Interviewer: The target is a DUF4242 domain-containing protein: MGGHGEREIGTPVGISPLLTQSRSGHTSDVDKHFIIDWTLPPSPLVDLHAAHRAIDEAGRRLTAEGEQVRCVYSTYAPSQHRWICLFAAASEDAVRKVHEIAQLPVPRIVAAIDLSLGDRQPT

The starting design is an 87-residue minibinder: MSKLEKLLIQAVFYLAMAEDMSEEKLRRVVRKTLEDFLRLVDDEEDKEKVRRLMEKLDNAKSKEELVEVFIEVIRLLYEAVKRERAQ

Computed backbone of the complex, before any changes:
């Protein structure tokens, strides 16, 4: 996974956990993924970059303490007032703790499969 | 990031979740936000505005009225953060 580039690997057999094509949320035993989806008030009242940095800092601190969690992708749709975050984490609880450390309410956390990163195979 | 800006961010995200909260929980969140805000402002005019919002909170009789108060709180927070950044 780590330093390997983006590569497709066919499922040569169902032998490796990384080669499971299941949509049950088990893409890898290395990282799990979670989505958080905020619908924010329509008025531009908040510096989302600051909120993202708080989340990112909380993830780095928790990871340094041994509980792996980071915000992998963070995107905001202004016309919909939607802020969507993808986390790579050891558990849903780690994602919950990130929000508690950042002093944000804990939203609904949804288990997810990262289709772009779900099976990182070497070339 | 200042304490006022952290409070503003927190409040906006709580408002985004208000639909999923009971009236009792929303009231506690709004009160806590106002109490924290009162501790953080130095300006007497702002303190008076916060106290008026605390009175409005005490008089709110429905979840819809609580949301209205919370929006006023967030708006006042936003203006306070803007003034703080201009310094």

What does the site look like?

Designer: It is largely nonpolar. The target offers W38, L40 and W83 on strands, L48 and A51 on a helix, and loops spanning P41 to D47 and Q103 to P107. The binder meets them mainly with helix 1, while helix 4 covers target L45. All structures here are computed models, and the binding outcomes are predicted from them, not measured.

Interviewer: Binder R85, on helix 4, grazes target D47. What does R85→Q do?

Designer: Predicted binding is essentially unchanged. Glutamine finds no lasting contact, which suggests that arginine's charge adds little there. The starting sequence remains the working design.

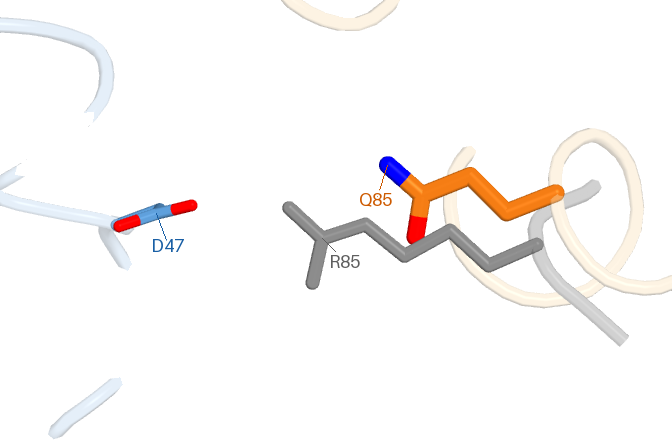
R85→Q beside target D47, with the old side chain gray, the new one orange and target residues blue. Each close-up shows one of several predicted models, with close polar atoms joined by dashes; a bond that most other predictions lack is treated as absent in the text.

Interviewer: Binder F13, on helix 1, sits among target W38, L40, A51, W83, L104 and P105. What about F13→Y?

Designer: The modelled interaction gets weaker, and the binder has no reliable placement. Tyrosine's hydroxyl may be hard to accommodate in this greasy pocket.

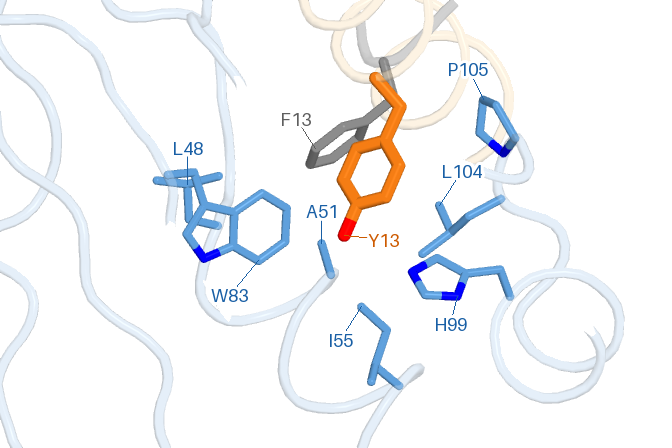
F13→Y among target L48, A51, W83, L104 and P105.

Interviewer: K6→R and M17→I come together on helix 1. K6 brushes target Q103, and M17 lies against target W38, P105, V106 and P107.

Designer: Predicted binding is improved, and both edits enter the working design. R6 still only brushes Q103, I17 keeps W38 and P105, and binder F13 gains target L48. The stiffer isoleucine may seat the helix better, but neither edit can be credited alone.

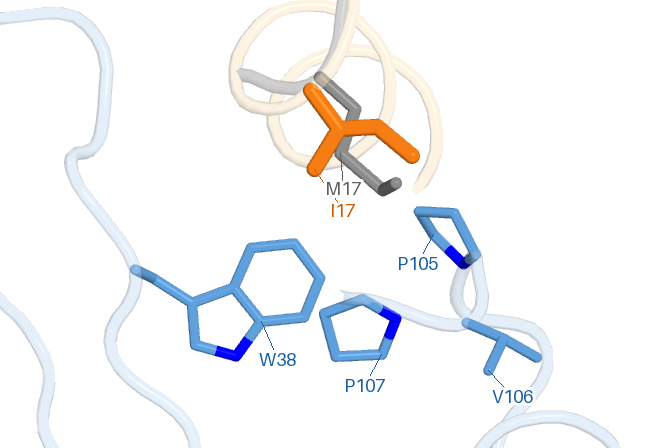
M17→I beside target W38, P105, V106 and P107.

Interviewer: Binder R85 now has no stable contact with the target. How does R85→L fare?

Designer: It reduces predicted binding. Leucine makes no lasting contact either, so the contacts don't explain this result.

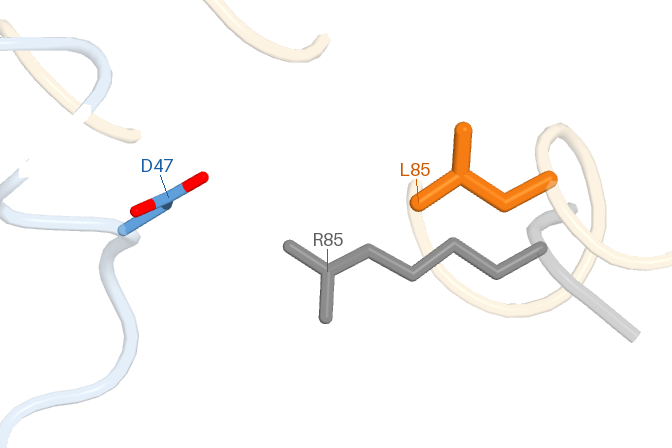
R85→L near target D47.

Interviewer: Binder V12, on helix 1, rests against target P41 and V46. What happens with V12→I?

Designer: The interaction weakens in the model, and the binder's position becomes uncertain. The fit against this loop may be too close for an extra carbon.

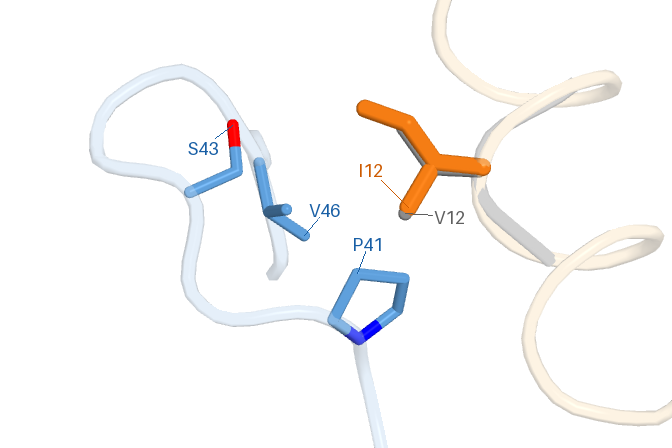
V12→I beside target P41, S43 and V46.

Interviewer: Binder E5, early in helix 1, puts a negative charge near that of target D47. And E5→H?

Designer: Predicted binding is reduced. Histidine leans on D47, but binder I9 loses target V46. That lost packing may outweigh any relief from charge repulsion.

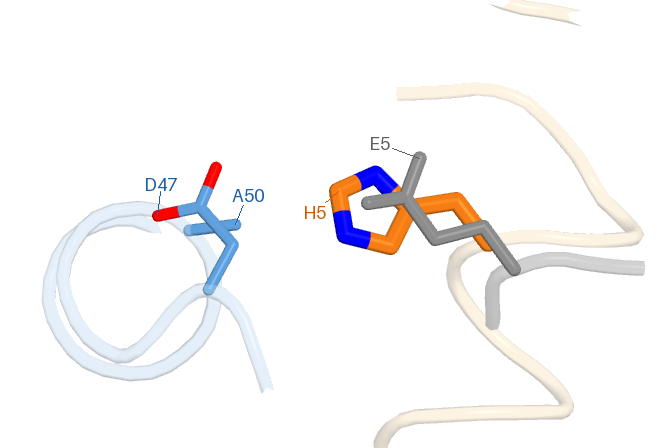
E5→H near target D47 and A50.

Interviewer: What about I9→M with Y14→R? On helix 1, I9 touches target V46 and Y14 touches target P105.

Designer: Together they weaken the modelled interaction. M9 contacts target A51 in place of V46, while R14 stays against P105. Losing an aromatic ring against proline could be costly, but this design cannot separate the edits.

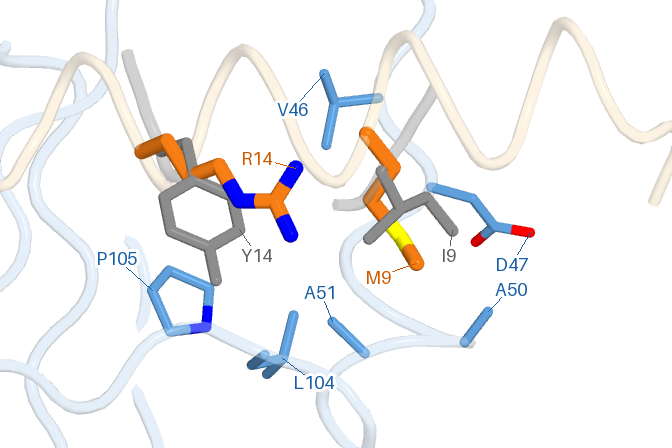
I9→M and Y14→R with target V46, D47, A51 and P105.

Interviewer: The target pocket around binder F13 now includes L48. What does F13→K do?

Designer: Predicted binding falls sharply, and no dependable arrangement emerges. Lysine would probably bury a charge among nonpolar side chains while giving up the ring's broad surface.

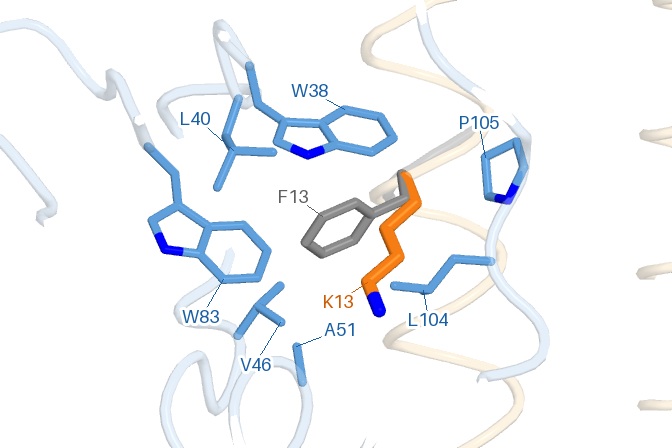
F13→K, laid onto the earlier design's pose, among target W38, L40, W83 and L104.

Interviewer: Binder I9 touches target V46, and binder I17 touches target W38 and P105. How do I9→Q and I17→N do together?

Designer: The modelled interaction gets much weaker, with no trustworthy placement. Both edits put polar amides against nonpolar surfaces, a likely penalty, though their shares are unknown.

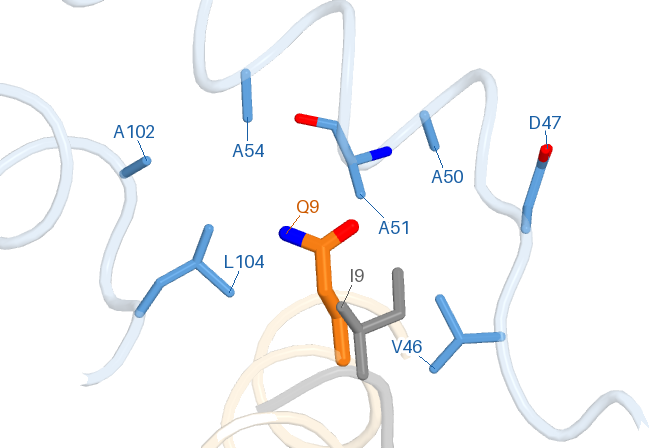
I9→Q near target V46, D47, A51 and L104.

Interviewer: And F13→V, where the binder's ring reaches target W38, W83 and their neighbours?

Designer: There is a large reduction in predicted binding, and the complex is poorly defined. Valine is nonpolar but probably too short to fill the pocket.

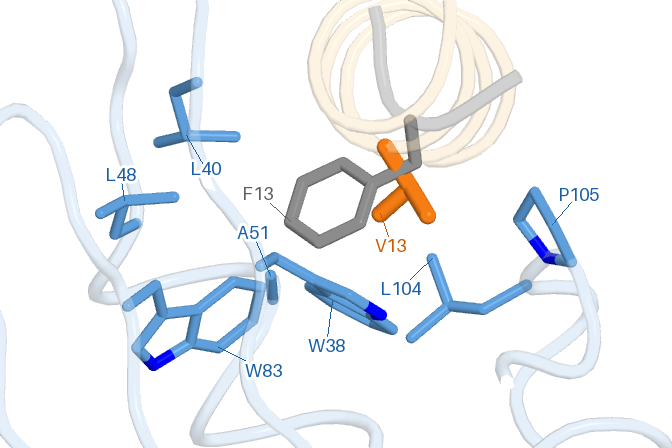
F13→V among target W38, L40, L48, W83 and L104.

Interviewer: What does F13→Y do in that same pocket, now that the binder carries R6 and I17?

Designer: Predicted binding is greatly reduced, again without a reliable placement. The pocket seems to disfavor the hydroxyl in either setting.

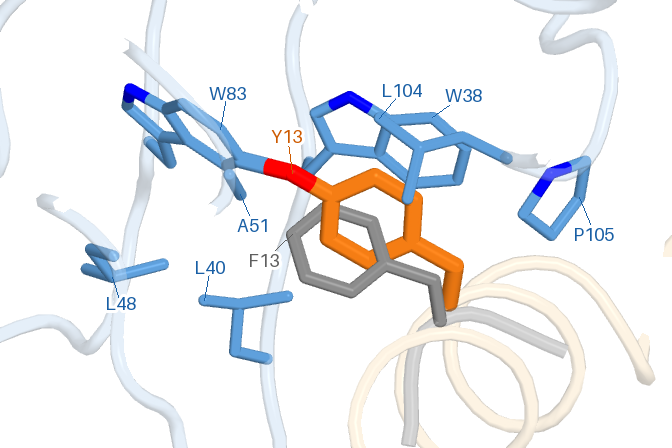
F13→Y among target W38, L40, L48, W83 and L104.

Interviewer: Binder L66, on helix 4, has no regular contact with the target. What about L66→M?

Designer: The modelled interaction stays about level, so the working design keeps leucine. Methionine doesn't engage the target either, and this looks like a mild swap away from the interface.

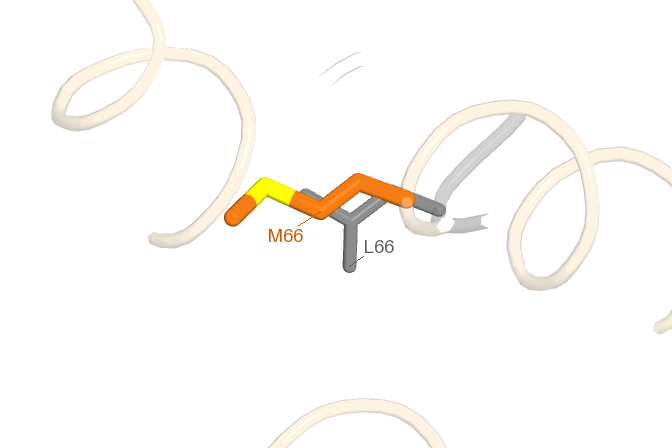
L66→M, with no target residue close enough to be drawn.

Interviewer: Binder L15, on helix 1, lies against target P41. What follows from L15→F?

Designer: A weaker modelled interaction. Phenylalanine still meets P41, so the contacts give no clear reason. Its bulk may fit less comfortably.

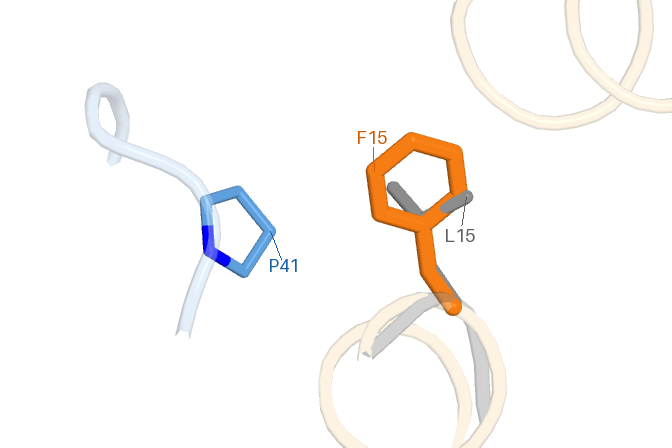
L15→F beside target P41.

Interviewer: How does Y14→R do alone, replacing the binder ring that rests on target P105?

Designer: It greatly reduces predicted binding, leaving the binder's position uncertain. Tyrosine's flat face probably suits proline better than a flexible, charged chain does. This makes R14 a plausible cause of the loss when paired with M9.

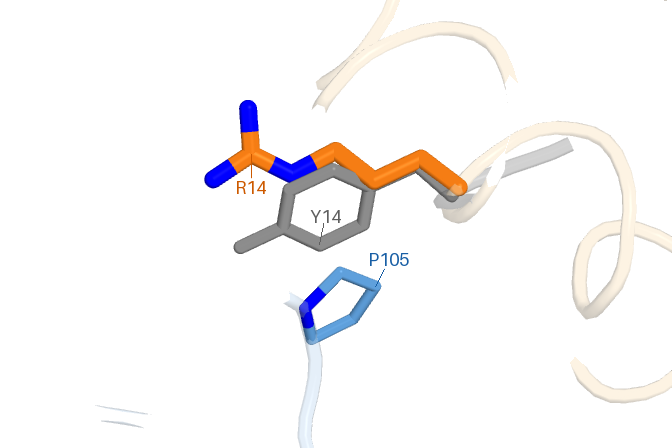
Y14→R beside target P105.

Interviewer: Binder L8, on helix 1, makes no persistent target contact. What does L8→G do?

Designer: The modelled interaction gets stronger, and G8 joins the working design. Glycine only skims target L45, but contacts shift elsewhere. Binder V12 gains target S43, binder F13 gains target V46, and binder V81 gains target L45. Meanwhile binder I9 loses V46, and F13 loses target L48 and A51. Glycine usually destabilizes helices, but removing bulk here may let the target loop settle closer.

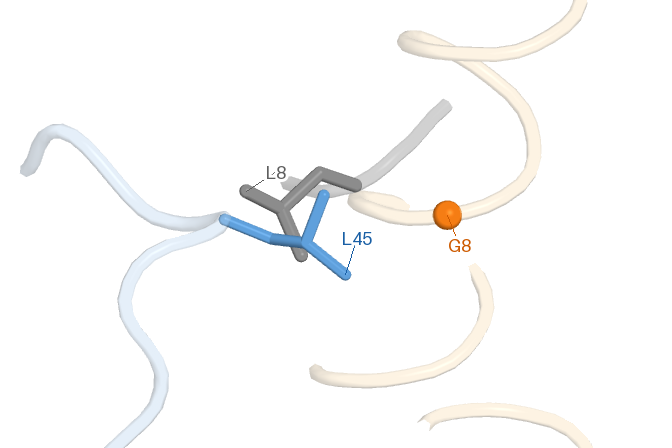
L8→G near target L45.

Interviewer: In this working design, binder I17 touches target W38, P105 and P107. And I17→Q?

Designer: Predicted binding drops steeply. Glutamine keeps W38 but loses the prolines, suggesting that this patch needs a nonpolar partner.

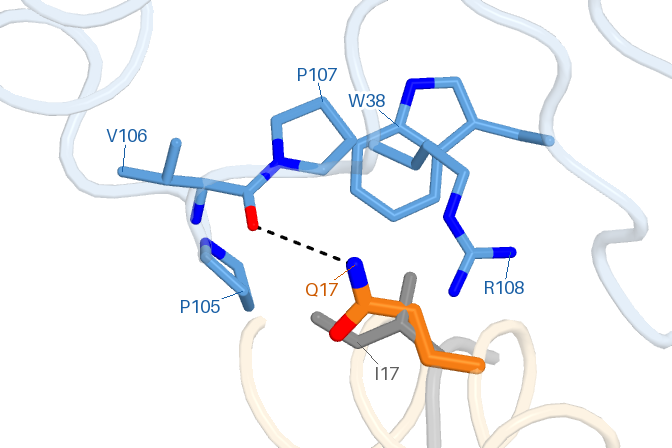
I17→Q beside target W38, P105, V106 and P107.

Interviewer: What about V12→I with F13→H? Binder V12 now meets target P41, S43, L45 and V46, while binder F13 meets target W38, L40, V46, W83, L104 and P105.

Designer: The modelled interaction becomes far weaker, with no dependable arrangement. Isoleucine may crowd the loop, and histidine is smaller and more polar than phenylalanine. Either or both could contribute.

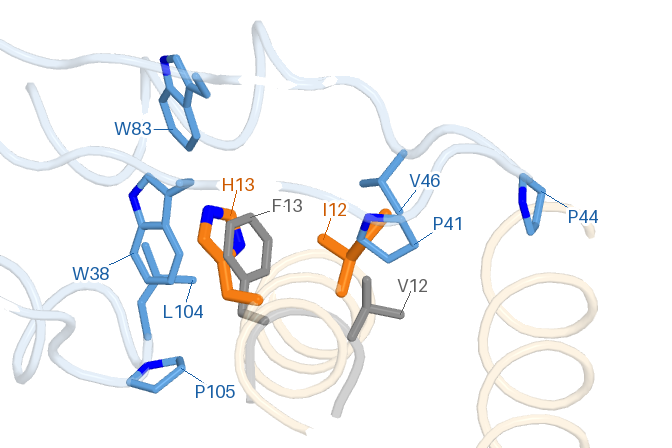
V12→I and F13→H with target W38, P41, V46, W83 and L104.

Interviewer: Binder I9 now only grazes target L45. What does I9→M do alone?

Designer: Predicted binding is greatly improved, and M9 enters the working design. It lies against target V46, D47 and A51. Binder Q10 adds packing against target Q103 and binder F13 regains A51, while binder I17 loses target P107. Methionine's longer, unbranched chain seems to reach a surface that isoleucine misses. The earlier M9 design had both L8 and R14, so whether this gain depends on G8 is unresolved.

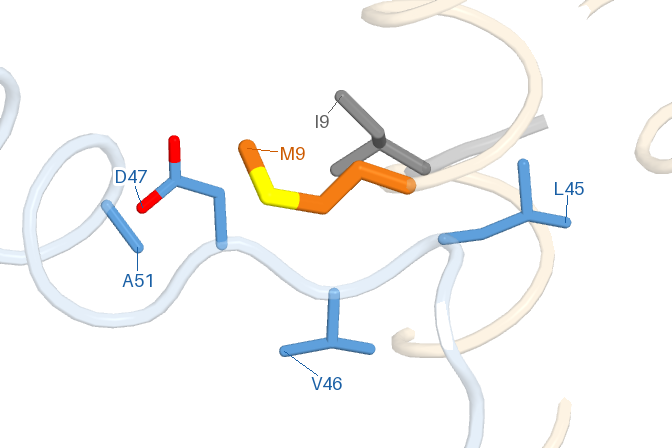
I9→M beside target L45, V46, D47 and A51.

Interviewer: Which design comes out best overall?

Designer: The one carrying K6→R, L8→G, I9→M and M17→I, with a confidently modelled interface and far stronger predicted binding than the start: MSKLERLGMQAVFYLAIAEDMSEEKLRRVVRKTLEDFLRLVDDEEDKEKVRRLMEKLDNAKSKEELVEVFIEVIRLLYEAVKRERAQ

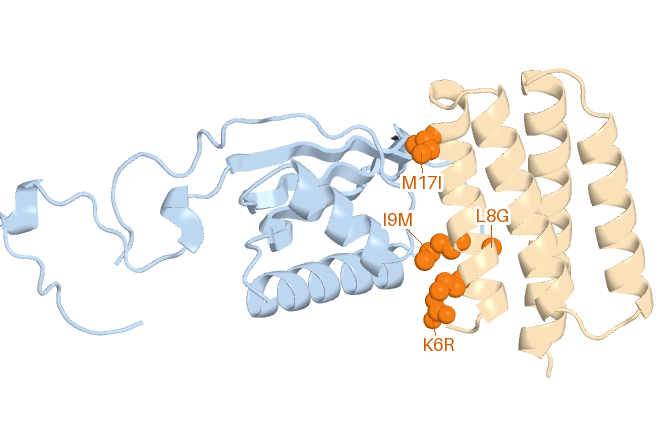
The whole final complex, with the target pale blue, the binder pale orange and side chains that differ from the start as orange spheres.

Interviewer: So what does this target want from a binder?

Designer: The predictions favor a closely fitted, nonpolar helix face. At its centre is binder F13, in the pocket formed by target W38, L40, A51, W83, L104 and P105. Around it, they favor a long, flexible methionine at binder position 9, a compact valine at 12, leucine at 15 against target P41, tyrosine at 14 against target P105, and a nonpolar residue such as isoleucine at 17 against target W38. Glycine is preferred to leucine at 8.

Binder Q10 hydrogen-bonds to the backbone of target Q103, and binder Y78 and V81 cover target L45, though no edit tests those positions.

The predictions argue against charge, added polarity or a small side chain at binder position 13, extra bulk at 12 or 15, arginine at 14 and polar amides at 17. They also disfavor histidine at 5 and leucine at 85, at the edge of the interface.